Minibinder replacements against a Saccharibacteria cupin domain

The target is a cupin type-2 domain-containing protein from unclassified Candidatus Saccharibacteria, possibly a single domain of it. The site spans its N-terminal helices, several beta strands and adjoining loops. All structures and binding outcomes here were computationally predicted, not measured.

Target sequence: MDELIKAWQNYVDNLDDWQAVVKGVVPKQTQCGPVYEPPSPLPERTETFAVSDMRDVQVAYPHYHKNGETEIYFIIQGSGLTVVGGEEIPIQKGSTVVTPPDTTHFTIPEEDLVMVVINTPSFNAANIVEPHGTDPKVKFDKAQYERLKP

Starting binder sequence: DDDDEEEMLEEAERIYDAIKKSDDPELIAENKAKLLEIAENGSPVVPFRVFAFLLELRAKEEQKKRGSNSAFKFNFSSR

Computed backbone of the complex, before any changes:
Amino acid sequence: MDELIKAWQNYVDNLDDWQAVVKGVVPKQTQCGPVYEPPSPLPERTETFAVSDMRDVQVAYPHYHKNGETEIYFIIQGSGLTVVGGEEIPIQKGSTVVTPPDTTHFTIPEEDLVMVVINTPSFNAANIVEPHGTDPKVKFDKAQYERLKP
Amino acid sequence: DDDDEEEMLEEAERIYDAIKKSDDPELIAENKAKLLEIAENGSPVVPFRVFAFLLELRAKEEQKKRGSNSAFKFNFSSR
Repeated sequence: MDELIKAWQNYVDNLDDWQAVVKGVVPKQTQCGPVYEPPSPLPERTETFAVSDMRDVQVAYPHYHKNGETEIYFIIQGSGLTVVGGEEIPIQKGSTVVTPPDTTHFTIPEEDLVMVVINTPSFNAANIVEPHGTDPKVKFDKAQYERLKP
Repeated sequence: DDDDEEEMLEEAERIYDAIKKSDDPELIAENKAKLLEIAENGSPVVPFRVFAFLLELRAKEEQKKRGSNSAFKFNFSSR
């Protein structure tokens, strides 16, 4: 178990070019930058796997996912700050962050941030909700966001 | 060799799907070993995908232990 994690960390530490792992994938342009989602041959697969290139992103705007969608970040390059349900979480290469459903989060990249993003169940744009103001039901503090955004 | 890579990725996805659908600890352990074997014999894309599957599995295990909708961070590197 921990040996698998060490092997993964060693693999990522020796990966010269993350773009090689998404070679041939046409990225989708999003408010969080280009997102590379390699196709899956299994139509019944219940999660999505993507690489999010946030190197030219100043802030990923606050939003949450409904309908039970959990979002997992694994940082493969760079650094930043991700704020999840009001908790300020510094992230760097090797960090993993789990964001539960109905939990507002936003990210402020600092140093050429690139991450793996896994959504389980699979990502569905219809599940994304942008809160308008402070809302404790989805753990969003607008004053916090206004202080932290660049 | 791109065709070999695609076949290895398809096999890895089938094995991971079998892990997700099973509650049998022996079958899960066997299939994790098969995923590791695939990761050792592939181009850089193959181990990347395999380890992303294992990352999801580990994150779900951590989420169950916490038994909540709390956000959390963990590092896979030990020290």

The 79-residue starting binder, the initial lead, met the site with three helices and a short strand. Each mutant was built on the current lead and compared with it. Residues belong to the binder unless marked as the target's.

The first mutant combined A59->K, in helix 3 against target I72, with F76->L, in the tail against target I5. It underperformed in silico and was dropped. No reliable bound arrangement emerged. A charged lysine may have suited the nonpolar I72 poorly, but the two effects could not be separated.

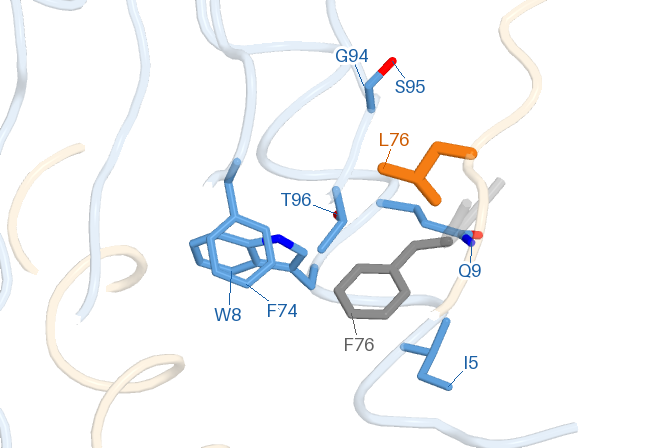
F76->L near target I5, W8, Q9 and T96, with the old side chain gray, the new one orange and target residues blue, as in all close-ups. These views use one predicted model apiece and draw its polar contacts as dashes; some don't hold up in repeat predictions, and the text doesn't count them.

Next came R49->K, S70->N and N75->F. R49 lay on target F49, S70 grazed target P100, and N75 had no consistent partner. The set was predicted to be tolerated, without a gain, and was not kept. K49 preserved the packing and F75 reached target I5 and G94 to T96, but F48 lost target W8, so gains and losses may have cancelled.

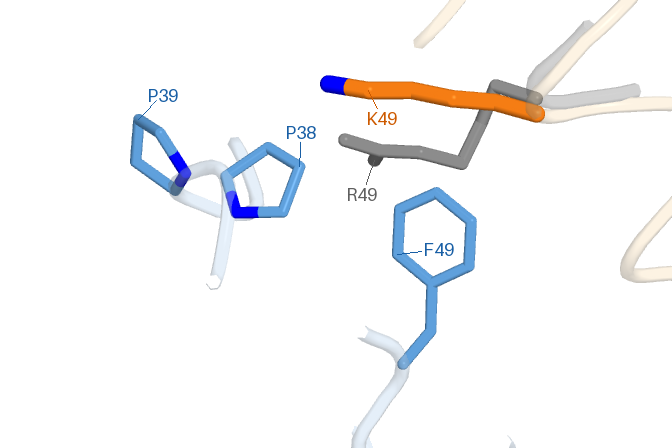
R49->K with target P38, P39 and F49.

A29->E altered a helix 2 position with no regular target contact, while A59->V altered the alanine on target I72. The pair was expected to enhance affinity and became the current lead. E29 stayed off the interface, whereas V59 touched both I72 and V98 of the target. Better filling of this nonpolar patch was the likely reason, though valine was not tested alone.

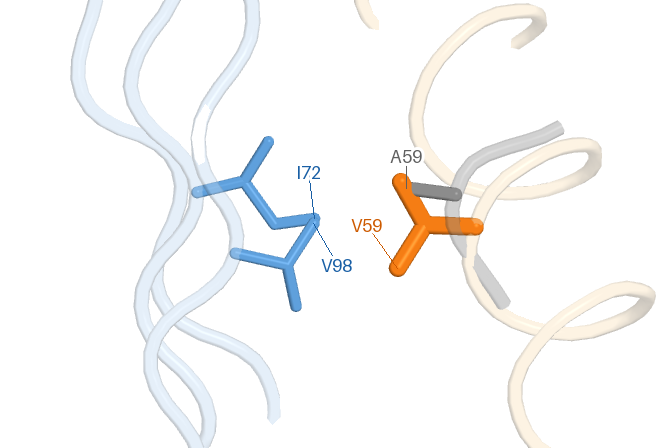
A59->V with target I72 and V98.

E10->K reversed a charge in helix 1, on a residue resting against target P41. Predicted binding was essentially unchanged, and E10 stayed. Lysine made the same contact, suggesting that the side chain's carbon stretch mattered more than its charge.

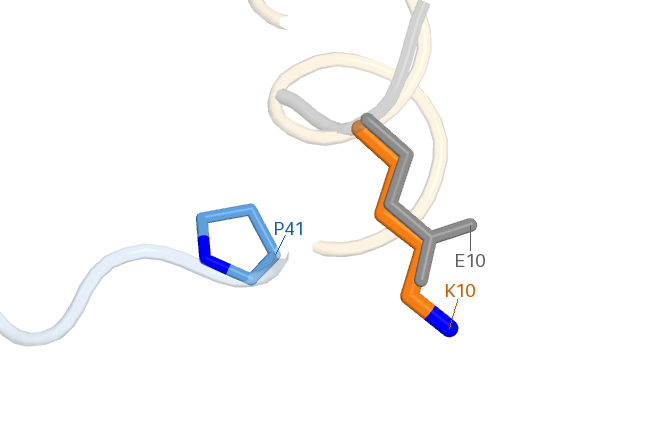
E10->K with target P41.

Also in helix 1, L9->V and R14->M replaced residues that brushed target P41 and L42, respectively. Together they were expected to reduce affinity, so neither was retained. M14 still only skimmed L42, and V9 no longer reached the target. Valine's lower helix propensity may also have counted.

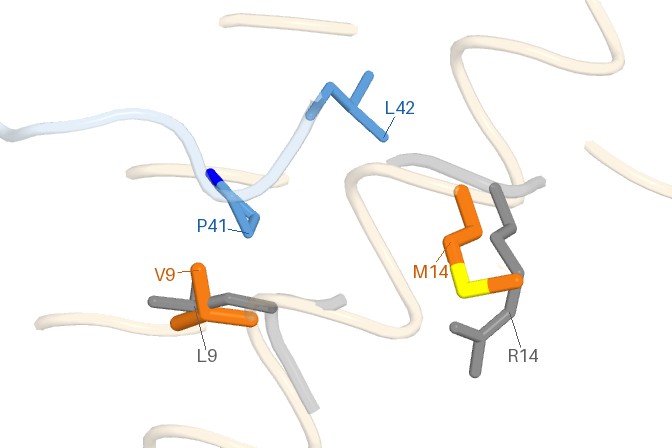
R14->M and L9->V with target P41 and L42.

P47->M, F48->M and A52->R were combined in helix 3. P47 had rested on target Y11, F48 on target W8, V21, V51 and V116, and A52 on target F49. Predicted binding was much weaker, and the mutant was discarded. M47 added target W8, while M48 touched only target V21 and F49. R52 formed a salt bridge with target E47 but sat near the like-charged target R45, and hydrogen bonds to target Y11 and T120 disappeared. A bulky cation on the target's nonpolar F49 and I118 was a plausible cause.

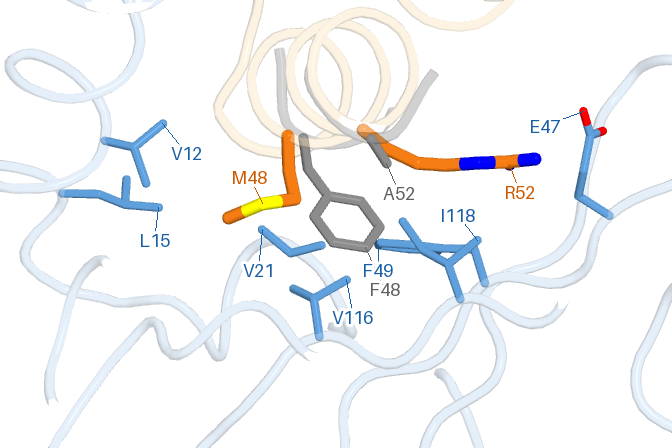
F48->M and A52->R with target V21, E47, F49, V116 and I118.

R49->S replaced an arginine that, in the current lead, hydrogen-bonded to the backbone of target P39. It was predicted to be damaging, and R49 remained. Serine only grazed target R45 and F49, and helix 1 lost contacts with target S40, P41 and E47. Given the earlier tolerance of lysine, the position seemed to need a long, perhaps positive, side chain.

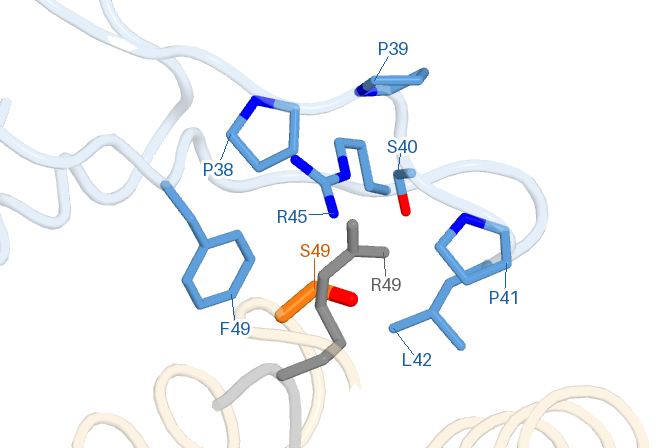
R49->S with target P39, R45 and F49.

The next mutant carried F48->Q, F53->D and V59->A. F48 sat in the target's pocket of W8, V21, V51 and V116, F53 just reached target E47, and V59 covered target I72 and V98. It underperformed severely in silico and was set aside. The complex could not be modelled with confidence. A polar amide in an oily pocket, an acid near target E47 and lost packing at position 59 could each have contributed.

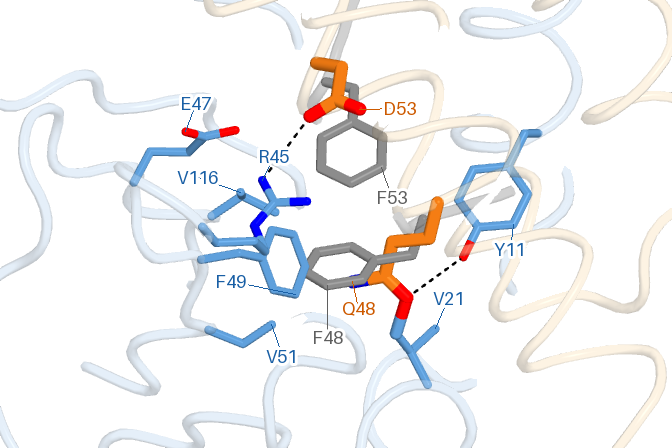
F48->Q and F53->D with target V21, E47, V51 and V116.

F53->Y was paired with L55->A. F53 made slight contact with target E47, while L55 spanned target I5, I72, F74 and T96. Weaker predicted binding left the current lead in place. Y53 behaved like the phenylalanine, but A55 held only target F74, pointing to lost hydrophobic packing as the likelier cause.

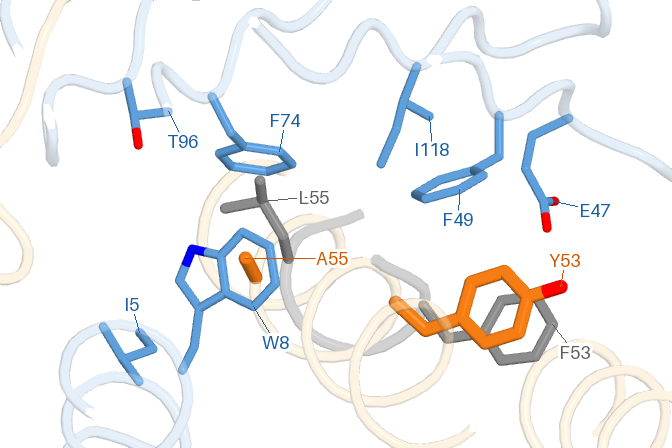
L55->A and F53->Y with target I5, E47, F74 and T96.

A52->V came with F76->P. A52 rested on target F49, and F76 now lay across target M1, I5, Q9, F74, G94 and T96. This mutant outperformed the current lead in silico and replaced it. V52 added target I118, extending nonpolar packing without the charge of the earlier arginine. P76 settled on target Q92, G94 and S95 and may have stiffened the tail. Either replacement could have supplied the gain.

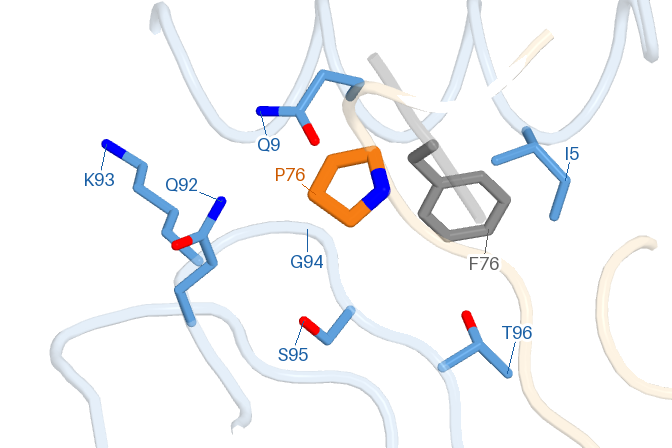
F76->P with target I5, Q92, G94, S95 and T96.

A33->L, F48->M and S70->A followed. A33 had no lasting target contact, F48 packed among target W8, Y11, V21, F49, V51 and V116, and S70 brushed target P100. The combination was predicted to be advantageous and was carried forward. L33 lightly touched target E3 and L4, A70 still brushed P100, and M48 kept the pocket contacts except W8 and V51. The source of the gain was unclear, but methionine evidently could fit here, which shifted suspicion for the earlier triple mutant toward M47 or R52.

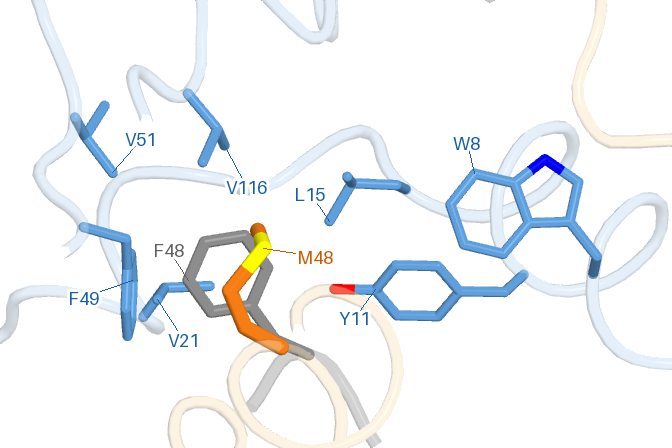
F48->M with target Y11, V21, F49 and V116.

In the binder's strand, K73->R replaced a lysine that lay over target I89 and V97 and hydrogen-bonded to the backbone of target P90. Predicted binding weakened, so K73 was kept. Arginine retained the packing but lost the hydrogen bond, perhaps because its broader tip fitted less well.

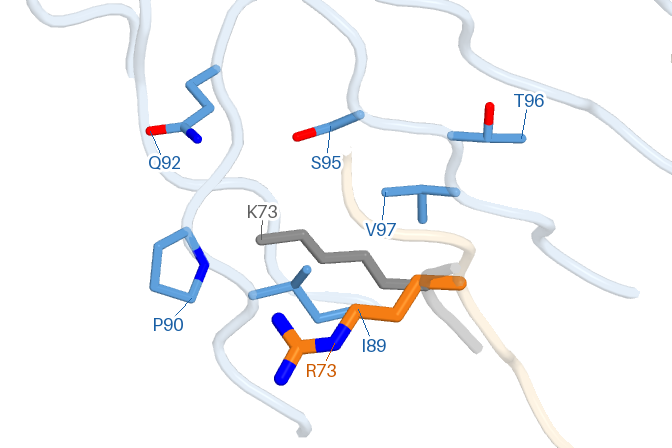
K73->R with target I89, P90 and V97.

E6->K and F51->M were made together. E6 was at the fringe of target P41, and F51 packed against A7, W8 and Y11 on a target helix. The mutant was expected to reduce affinity and went no further. Both new residues kept the same partners, while a few contacts slipped elsewhere. Methionine may have matched the target's aromatic rings less well than phenylalanine did.

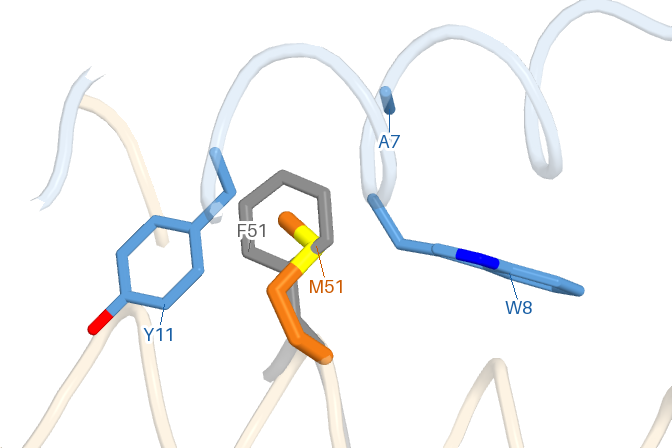
F51->M with target A7, W8 and Y11.

A71->Y enlarged a loop residue that sat on target V84 just before the binder's strand. It was predicted to be highly damaging and was not adopted. Tyrosine added target E87, I89 and P100, including a hydrogen bond to E87, yet L36, V45 and P76 each lost a contact. The ring may have nudged the binder out of its seat.

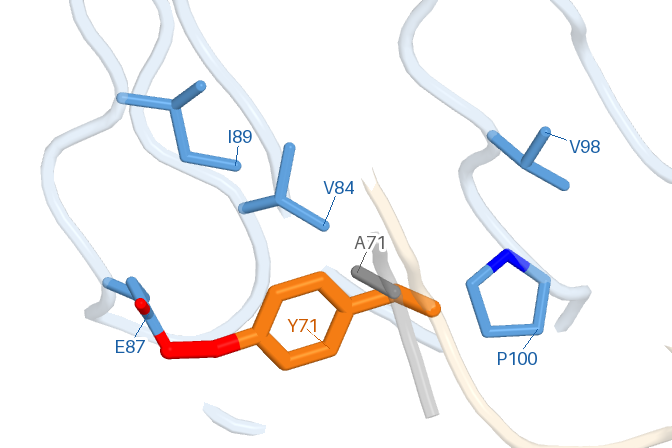
A71->Y with target V84, E87, I89 and P100.

E6->M changed the helix 1 glutamate that only skimmed target P41. Predicted binding was stronger, and this became the current lead. Methionine packed properly on P41, probably because an uncharged, flexible side chain suited the nonpolar proline ring.

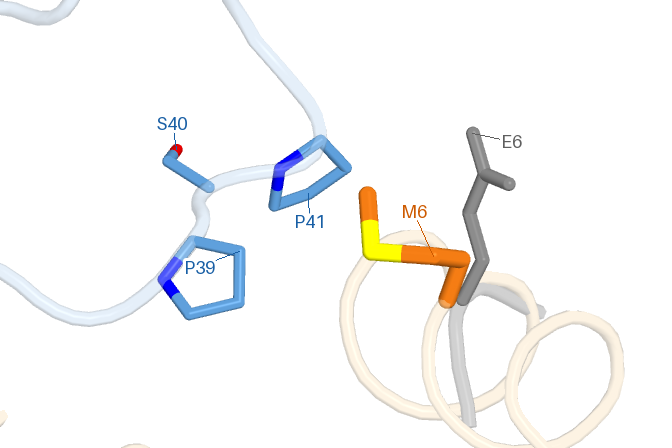
E6->M with target P39, S40 and P41.

E10->D and L36->V shortened residues lying, respectively, on target P41 and on target L4 and A7. The pair underperformed in silico and was not taken up. The partners were unchanged, so the contacts did not explain the loss. Both new residues are poorer helix formers, which may have mattered.

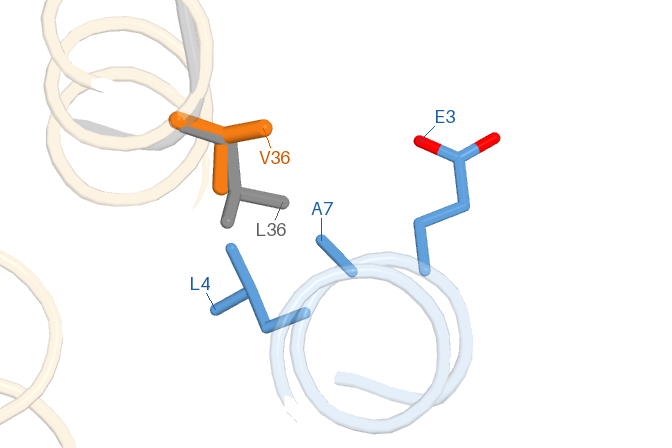
L36->V with target E3, L4 and A7.

The best design was the E6->M mutant, which also carried A29->E, A33->L, F48->M, A52->V, A59->V, S70->A and F76->P. Its interface was modelled with confidence, and its predicted binding was far stronger than that of the starting binder.

Final binder sequence: DDDDEMEMLEEAERIYDAIKKSDDPELIEENKLKLLEIAENGSPVVPMRVFVFLLELRVKEEQKKRGSNAAFKFNPSSR

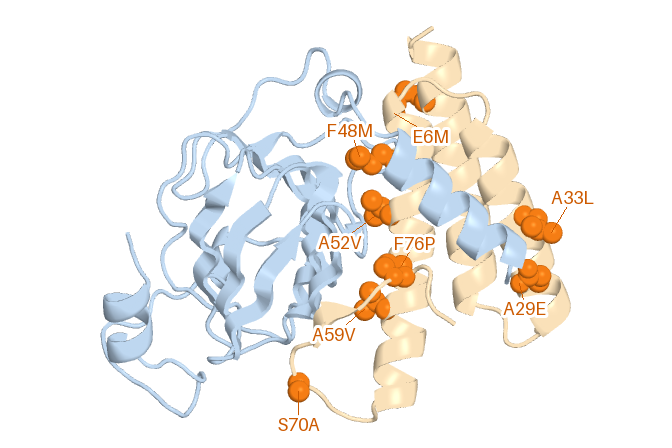
The final complex, with the target pale blue, the binder pale orange and side chains that differ from the start as orange spheres.

Overall, the predictions favored a hydrophobic face on helix 3: methionine or phenylalanine at 48 in the target's V21, F49 and V116 pocket, F51 against target W8 and Y11, L55 on target F74 and T96, and valines at 52 and 59. Beside it, F72 and F74 paired through their backbones with target V98 and T96, with a small residue at 71 and lysine at 73. At the edges, the favored design had a long basic residue at 49, methionine at 6 on target P41, and leucine at 36 on target L4 and A7. Many of these preferences came from combined replacements and remained inferences. The predictions argued against polar or charged residues at 48, 52 and 59, shortening at 49 or 55, and a bulky ring at 71, even when it added contacts.